# Nanobody designs against a ferritin from Agarivorans

The binder, a nanobody, covers a strongly acidic patch of ferritin, the iron-storage protein, where a helix and its neighbouring loops expose many aspartates and glutamates around a few greasy side chains. All structures and outcomes described here are computed, by predicting each complex and judging its interface; none is measured. Both chains are numbered sequentially from their first residue, not by an antibody scheme.

Target, ferritin: MRFNQLNLLLEHFVSCREAMQAMYRRLELNADSERVRMLLNYLQHQERENAAHLQAFISQAKPELLDTWTDIRLEQDLLDKVAKLSKPADMTSDDVGSLALELSEQSLGLLRLAKDELTMLGARQFLANLIEHQEKRQQQMVHATHRLDDI

Starting nanobody: QVQLQESGGGSVQPGGSLTLSCAASGYTGDIKKIGWFRQAPGKENEGVAAIRWLGIRTTYADSVKGRFTISRDNAKDTVYLRMNSLKPEDTAIYYCASKGYGRRSLGGYDYWGQGTQVTVSS

Predicted structure:
């Protein structure tokens, strides 16, 4: 995907979070364990909050900042990947935690790539602040869901 | 349901480099992660490195940290193990394996390749 305005890039990331919320709801409806369904419900709430926080960042930004010309290319596969994602009904809590972490890391990775392609200092600082906020939210989610990774 | 094929093994002198490949085929949609394992003569099978299929997170055994790099080609269902600064103690048969999602995968890795020999000797 190519983004020629900062606002369009930011709206894309809102859409990714909304798609993650919808995906966790699909997984919840299919899951065969109450514990796993509760975890997926928690992740739905977290992604709703993530989308709301992104929308708040957008609404607080100066209009001239949002209209900043960009030439940013991102792989389109995160939004489409999440929209098509399906997992077996017998997912474990560790499976759900791993999936959530992997998707959150991909989202942050794309934000960092976008920031590195921006030349305007104001736009770069805006994304840097947004990334820092999203990193803190990811840390909270990891504490709630993640186990130590091994081979 | 998932087929794994290793390649890239061979003989190399100490300090040399090799890159192993693990090509995944079949039902790859539910792969959670791919791991590399090795078994040296008279030793137990040991984990070397692992990579999550969807993300970028990697894990390494202490004995290979800083020398080995696991990676995945996003355009291909192929995982690589780049091995640098090879030592005689790295001599082993190397296996790739895949772990899926769900309770049936709680016991470990579900599907295994045939193995590829790596020999480090002068």
């Amino acid at each position: 995907m190519r983004f020629n305005q900062l606002n369009l890039l930011l709206e894309h990331f809102v859409s990714c979070r909304e798609a993650m919320q919808a995906m966790y709801r699909r997984l919840e409806l299919n899951a065969d364990s109450e514990r796993v369904r509760m975890l997926l419900n928690y992740l739905q709430h977290q992604e709703r909050e993530n989308a709301a926080h992104l929308q708040a960042f957008i609404s607080q930004a100066k209009p001239e900042l949002l209209d900043t010309w960009t030439d940013i290319r991102l792989e389109q596969d995160l939004l489409d990947k999440v929209a098509k994602l399906s997992k077996p009904a017998d997912m474990t809590s560790d499976d759900v935690g791993s999936l959530a972490l992997e998707l959150s890391e991909q989202s942050l990775g794309l934000l960092r790539l976008a920031k590195d392609e921006l030349t305007m200092l104001g736009a770069r600082q805006f994304l840097a602040n947004l990334i820092e906020h999203q990193e803190k939210r990811q840390q909270q989610m990891v504490h709630a869901t993640h186990r130590l990774d091994d081979i | 349901q998932v087929q794994l094929q290793e390649s890239g093994g061979g003989s190399v002198q100490p300090g040399g480099s090799l890159t192993l490949s693990c090509a995944a085929s079949g039902y790859t949609g539910d792969i959670k992660k791919i791991g590399w394992f090795r078994q040296a003569p008279g030793k137990e099978n040991e984990g070397v490195a692992a990579i999550r299929w969807l993300g970028i997170r990697t894990t390494y055994a202490d004995s290979v940290k800083g020398r080995f790099t696991i990676s995945r080609d996003n355009a291909k269902d192929t995982v690589y193990l780049r091995m640098n600064s090879l030592k005689p103690e790295d001599t082993a048969i190397y296996y790739c394996a895949s772990k899926g999602y769900g309770r049936r995968s709680l016991g470990g890795y579900d599907y295994w390749g045939q193995g590829t020999q790596v020999t480090v000797s002068s």

The target's acids are D32, D90, D94, D95, E102, E105, D149 and D150; P88, M91 and I151 offer hydrophobic surface, and K87 and R147 are basic. In the starting design, the nanobody's K32 and K33 (CDR1) form salt bridges with D95 and D150. In CDR2, R52 pairs with E102 and D149, and R57 with E105. In CDR3, Y101 lies against K87, P88, M91 and D95, G102 makes a backbone hydrogen bond to D95, and R103 reaches D32 and D90. This design is the first reference.

1. The first design combines T59V in CDR2 with R103H in CDR3. The pair is predicted to be strongly deleterious, and the reference stays. V59 still touches D150 and I151, but H103 loses the salt bridge with D32 and keeps only its backbone hydrogen bond and packing at D90. L106 also loses T92. Weaker positive charge beside two acids may explain the drop, though the swaps are not separated here.

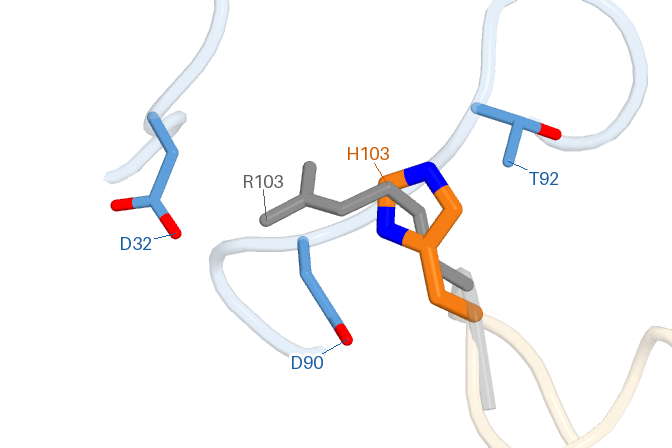
R103H in the nanobody, beside ferritin's D32, D90 and T92 (old side chain gray, new one orange, target residues blue). Dashes in these pictures mark polar contacts in a single prediction; a bond that most other predictions lack is treated as absent in the text.

2. Two CDR1 swaps come together next, D30I and K32E. They are predicted to weaken binding severely, so neither is kept. D30 makes only slight contact with K87 and P88, whereas K32 holds a salt bridge with D95. The new complex has no reliable predicted placement. E32 would put negative charge near D95, a likely source of repulsion, but the share due to D30I is unknown.

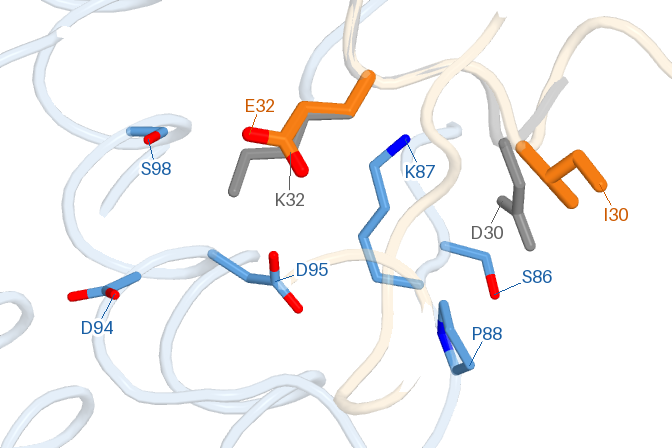
D30I and K32E laid onto the earlier design's pose, near S86, K87, P88, D94, D95 and S98 of the target.

3. R103W, alone, is predicted to diminish binding greatly, and the reference is unchanged. R103 joins a salt bridge with D32 to backbone hydrogen bonds and packing at D90; with tryptophan, the model no longer settles on a trustworthy arrangement. A bulky, uncharged ring probably cannot replace arginine's charge beside these acids.

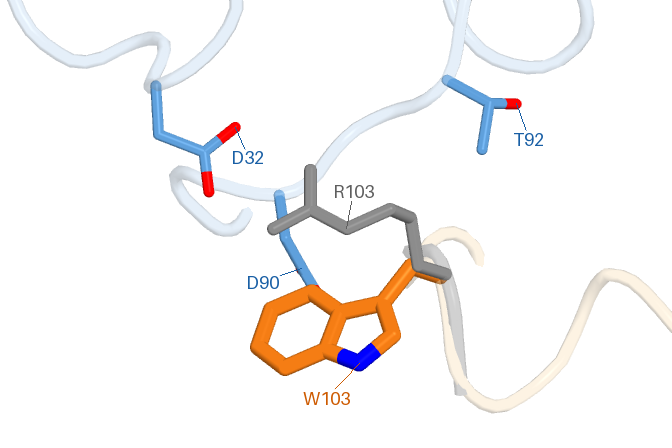
R103W laid onto the earlier design's pose, with the target's D32, D90 and T92.

4. This design carries Y101F, which removes one hydroxyl from CDR3. The modelled interface deteriorates, plainly but not drastically, and Y101 is retained. F101 touches the same four target residues, K87, P88, M91 and D95, so the contacts do not explain the loss. The hydroxyl may simply suit these partly charged surroundings better than a bare ring.

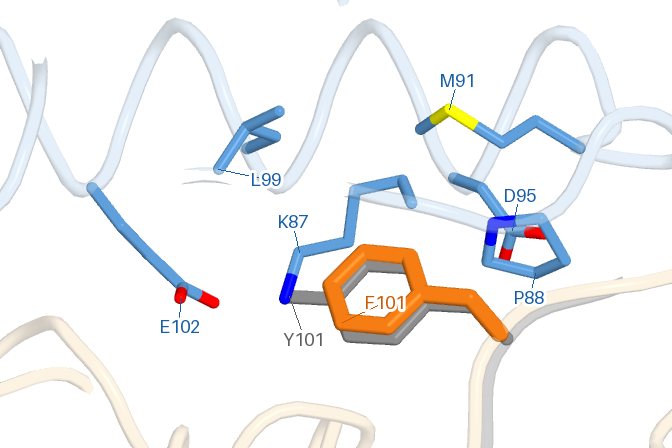
Y101F in the nanobody, facing K87, P88, M91, D95, L99 and E102 of the target.

5. D30R in CDR1 is paired with G102L in CDR3. Together they are predicted to be strongly deleterious, and both are dropped. D30 contributes little at K87 and P88, while G102 makes a backbone hydrogen bond to D95. No dependable pose emerges for the new pair. Leucine's added bulk and an arginine near the basic K87 are both possible causes, which this design cannot tell apart.

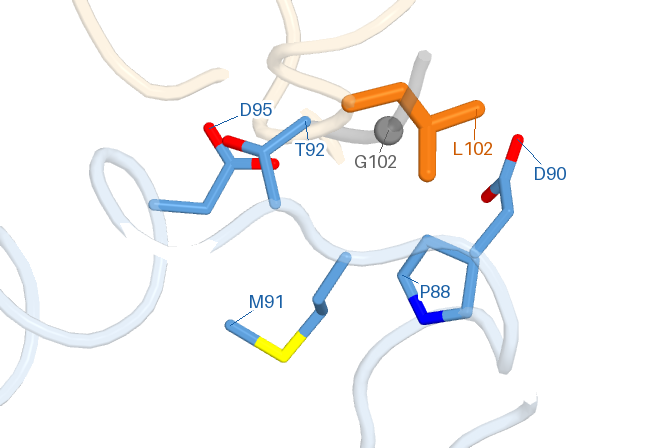
G102L laid onto the earlier design's pose, with the target's P88, D90, M91, T92 and D95.

6. Two CDR3 aromatics change here, Y101W and Y109F. The combination is predicted to weaken binding, and the reference stands. W101 keeps all the contacts of Y101 and adds L99, and the neighbouring R104 gains a salt bridge with D90. Against that, F109 has no steady contact where Y109 packs on I151, F37 also leaves I151, and T59 leaves D150. The reduced contact around I151 may outweigh the gains, but neither swap can be blamed alone.

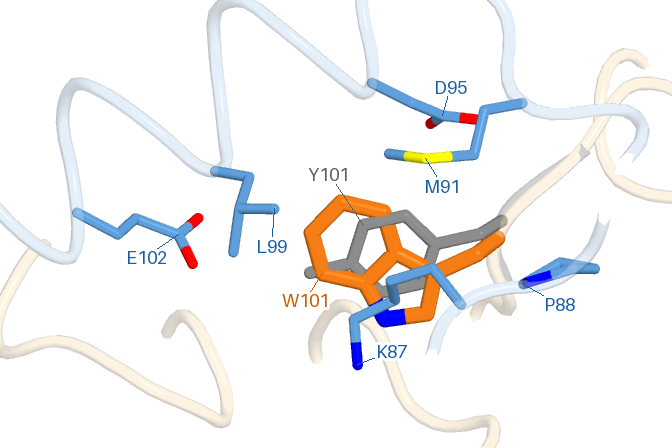
Y101W in the nanobody, facing K87, P88, M91, D95, L99 and E102 of the target.

7. T59V is now tried by itself. It is predicted to be neutral, and the reference keeps threonine. V59 packs on D150 and I151 just as T59 does, probably because the two side chains are similar in size; the only recorded loss is L54's packing on E102. Since this swap costs almost nothing alone, R103H becomes the likely culprit in the first design.

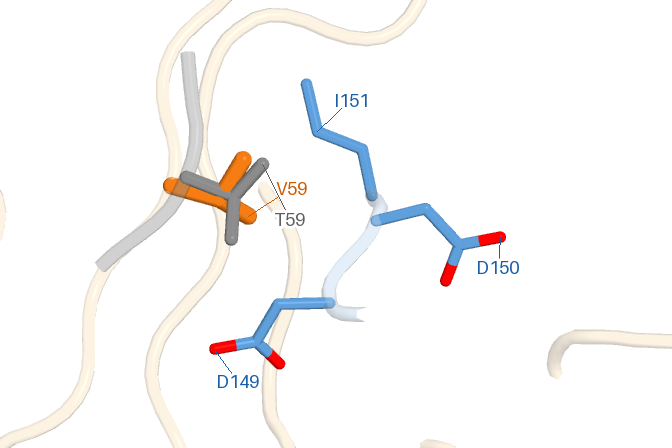
T59V in the nanobody, beside D149, D150 and I151 of the target.

8. G102L also returns without a partner. It is predicted to diminish binding greatly, so glycine remains. G102 donates no side chain to the interface, only the backbone hydrogen bond to D95, and with leucine the complex is no longer placed with confidence. The extra bulk probably does not fit here. This swap alone is enough to cause a large loss, whatever D30R adds.

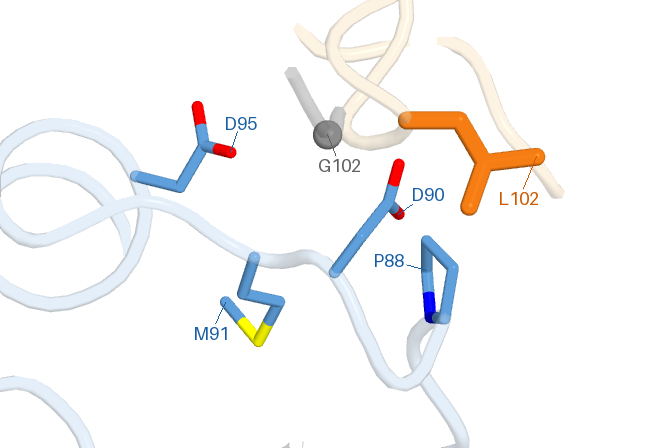
G102L laid onto the earlier design's pose, with P88, D90, M91 and D95 of the target.

9. R52H replaces a CDR2 arginine with histidine. The modelled interface improves, and H52 is carried forward in the new reference. R52 pairs with E102 and D149; H52 instead hydrogen-bonds to S98 and still packs on E102. Nearby, R57 exchanges its salt bridge with E105 for one with E102. Removing a competing arginine may free E102 for R57.

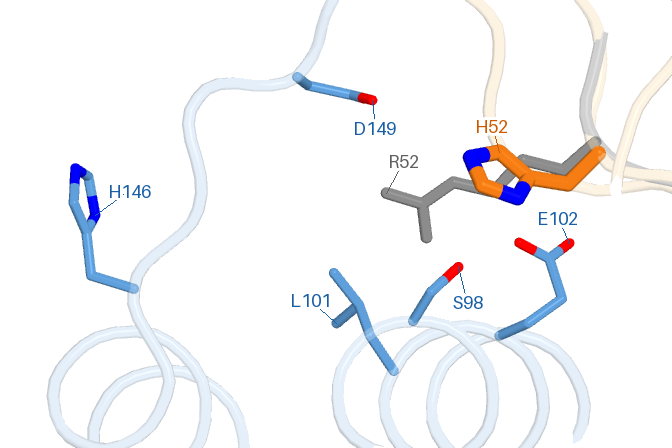
R52H in the nanobody, beside S98, L101, E102, H146 and D149 of the target.

10. On the H52 background, K33H in CDR1 joins R57G in CDR2. The pair is predicted to be strongly deleterious, and neither swap is kept. K33 bridges to D150, while R57 bridges to E102 and D149, hydrogen-bonds to S98 and packs on L101. The changed complex gives no pose worth trusting. Weakening or removing two positive side chains in an acidic area likely hurts, but their separate costs are unknown.

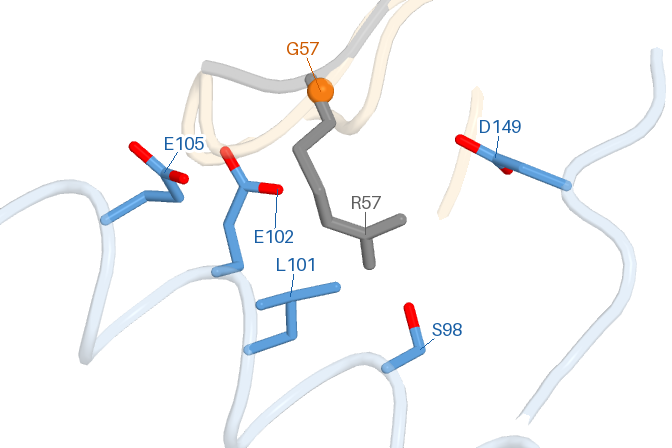
R57G laid onto the earlier design's pose, with S98, L101, E102, E105 and D149 of the target.

11. K32Y and T59H are introduced together. Binding is predicted to weaken severely, and the reference is unchanged. K32 supplies the salt bridge with D95, and T59 packs on D150 and I151; after the swaps, neither contact can be read from a reliable model. Tyrosine lacks the charge that suits D95, which may contribute, though the effect of T59H is not isolated.

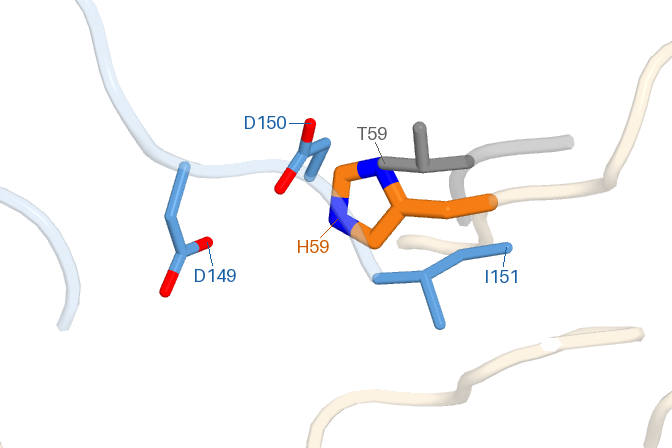
T59H in the nanobody, beside D149, D150 and I151 of the target.

12. G102W puts the largest side chain in place of the smallest. It is predicted to be strongly deleterious, and G102 stays. The backbone hydrogen bond to D95 is no longer supported by a confident pose. As with leucine at this position, size is the probable problem.

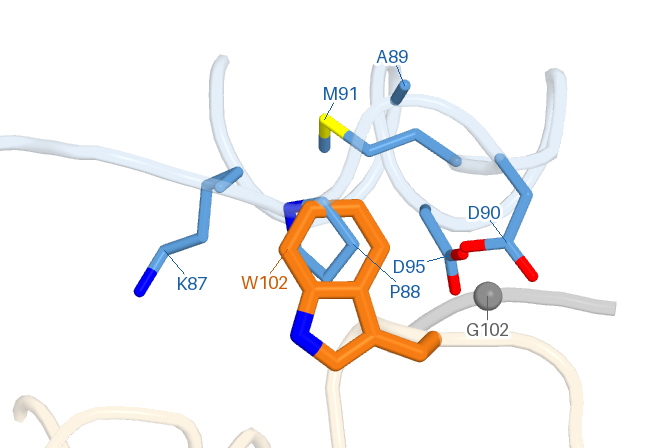
G102W laid onto the earlier design's pose, with K87, P88, A89, D90, M91 and D95 of the target.

13. K32R keeps the positive charge at this CDR1 position. Even so, it is predicted to weaken binding, and lysine is retained. R32 holds the salt bridge with D95 and adds another with D94, along with packing there. It also comes close to the target's R147, and repulsion between these like charges may offset the extra pairing.

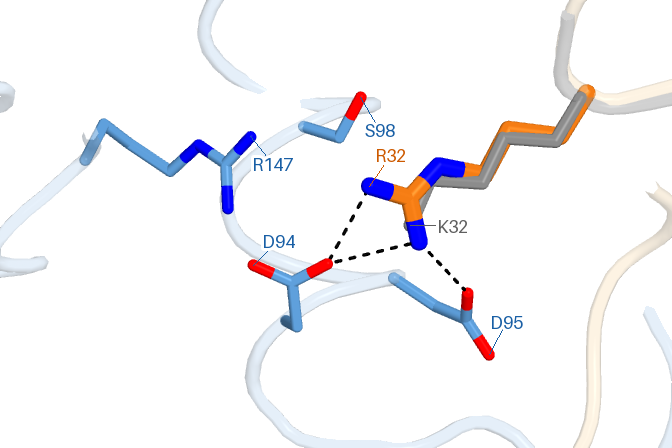
K32R in the nanobody, beside D94, D95, S98 and R147 of the target.

14. G29D in CDR1 is combined with I56P in CDR2. The pair is predicted to be beneficial, and both swaps join H52 in the new reference. D29 keeps the backbone hydrogen bond to K87 that G29 makes. P56 still packs on E105 but leaves Q106, and L54 loses its backbone hydrogen bond there. The contacts therefore do not account for the gain; proline's stiffening of the loop is one possibility, and the swaps are not separated.

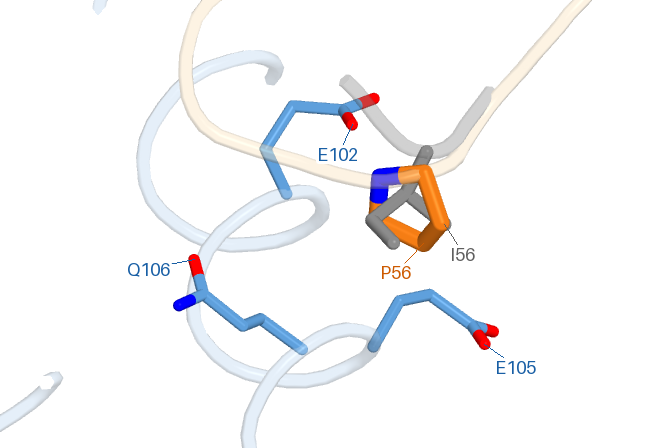
I56P in the nanobody, beside E102, E105 and Q106 of the target.

15. P56L tests another hydrophobic side chain at the same position. It is predicted to be deleterious, and proline stays. L56 gives up the packing on E105 for a marginal contact with E102. G55 gains a backbone hydrogen bond to E102 while R57 loses its own, though R57 now packs on E105. Leucine's greater flexibility may be the drawback.

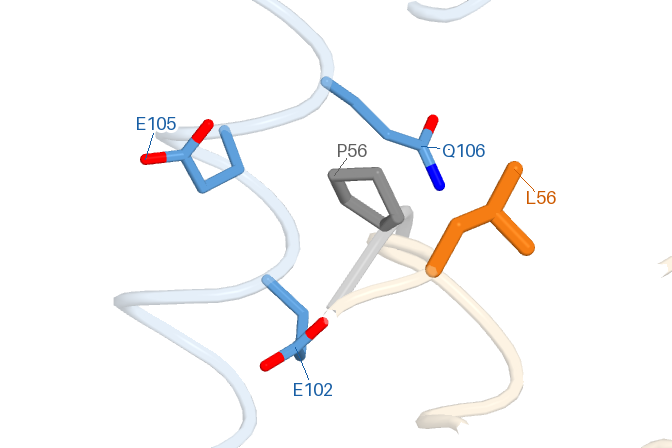
P56L in the nanobody, beside E102, E105 and Q106 of the target.

16. H52R restores the original arginine, and Y101F accompanies it. The two are predicted to diminish binding greatly, and the reference holds. H52 here hydrogen-bonds to S98 and D149 and packs on E102, while Y101 covers K87, P88, M91 and D95; the model finds no sure replacement for these contacts. Each change is unfavorable in its earlier comparison, so a combined cost is plausible, but its division is unresolved.

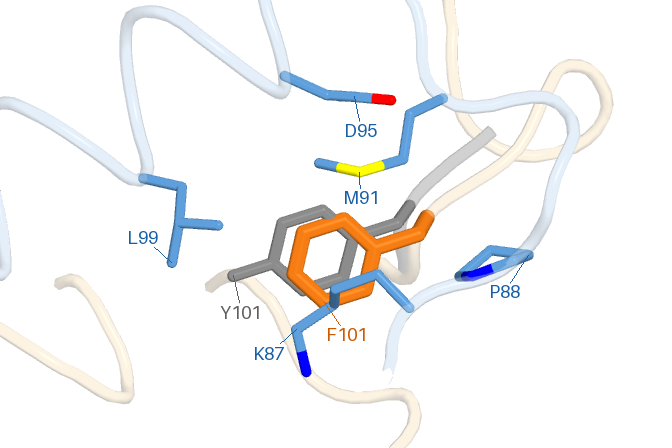
Y101F laid onto the earlier design's pose, with K87, P88, M91, D95 and L99 of the target.

17. P56R places a positive charge near the target's acids. It is nevertheless predicted to weaken binding, and P56 is kept. R56 forms no salt bridge and only grazes Q76 and E102, losing the packing on E105. K32 gains a salt bridge with D94, and G55 and R57 gain contacts with E102 and E105, yet the prediction still falls. The long, flexible side chain may cost more order than it repays.

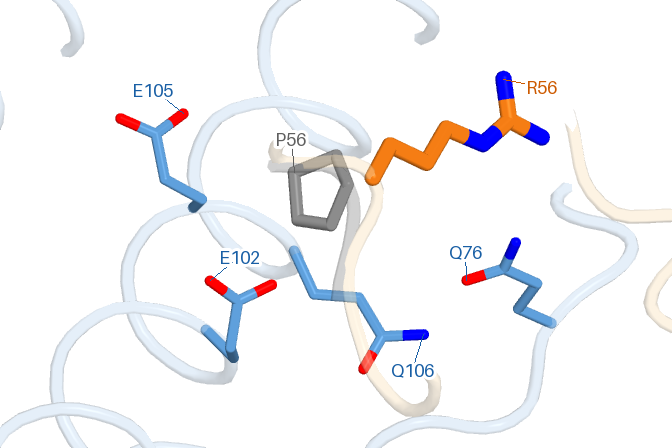
P56R in the nanobody, beside Q76, E102, E105 and Q106 of the target.

18. L54T and R57K alter CDR2 together. They are predicted to be strongly deleterious, and neither is adopted. L54 makes only light contacts, including L85, L99 and E102, whereas R57 pairs with E102 and D149 and hydrogen-bonds to S98. No firm pose supports the replacements. Lysine keeps the charge but offers fewer hydrogen-bonding groups, a possible reason, with the part played by L54T unknown.

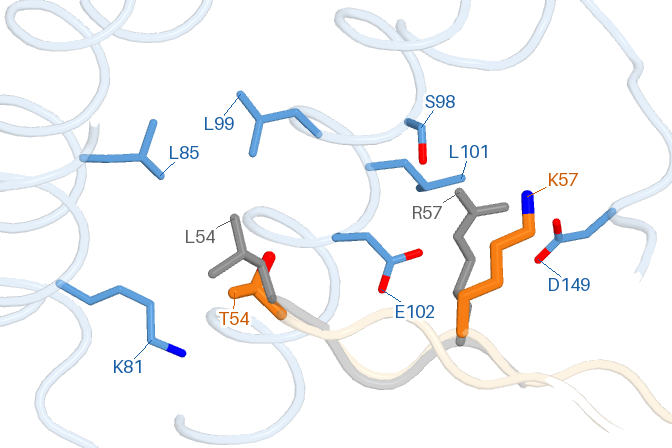
L54T and R57K laid onto the earlier design's pose, with K81, L85, S98, L99, L101, E102 and D149 of the target.

The best design overall carries G29D, R52H and I56P, and is predicted to bind far more strongly than the start. Its modelled interface is confident.

Final nanobody: QVQLQESGGGSVQPGGSLTLSCAASGYTDDIKKIGWFRQAPGKENEGVAAIHWLGPRTTYADSVKGRFTISRDNAKDTVYLRMNSLKPEDTAIYYCASKGYGRRSLGGYDYWGQGTQVTVSS

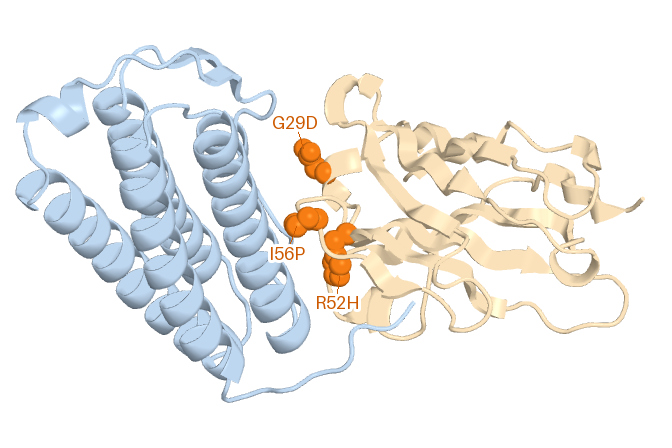
The whole final complex, with ferritin pale blue, the nanobody pale orange, and the side chains that differ from the start shown as orange spheres.

This acidic target favors well-placed positive charge, not positive charge everywhere. The predictions favor lysine at 32, facing D95: arginine is worse, and glutamate and tyrosine fail in pairs. They favor arginine at 103, between D32 and D90, where tryptophan fails alone and histidine very probably does too. Arginine at 57 serves E102 and D149, and K33 serves D149 and D150, but their replacements are tested only in combinations.

Position 52 favors a smaller polar ring, histidine, which reaches S98 and D149 and leaves room for R57. Position 101 favors tyrosine over K87, P88 and M91; phenylalanine is worse, and tryptophan is tested only alongside Y109F. Glycine at 102 should stay, since both bulky replacements fail alone. Position 59 tolerates valine. At 56, proline is preferred to leucine and arginine, while its advantage over isoleucine remains tied to G29D. The things to avoid are negative charge facing D95, bulk at 102, and extra arginines that crowd R147 or compete for the same acids.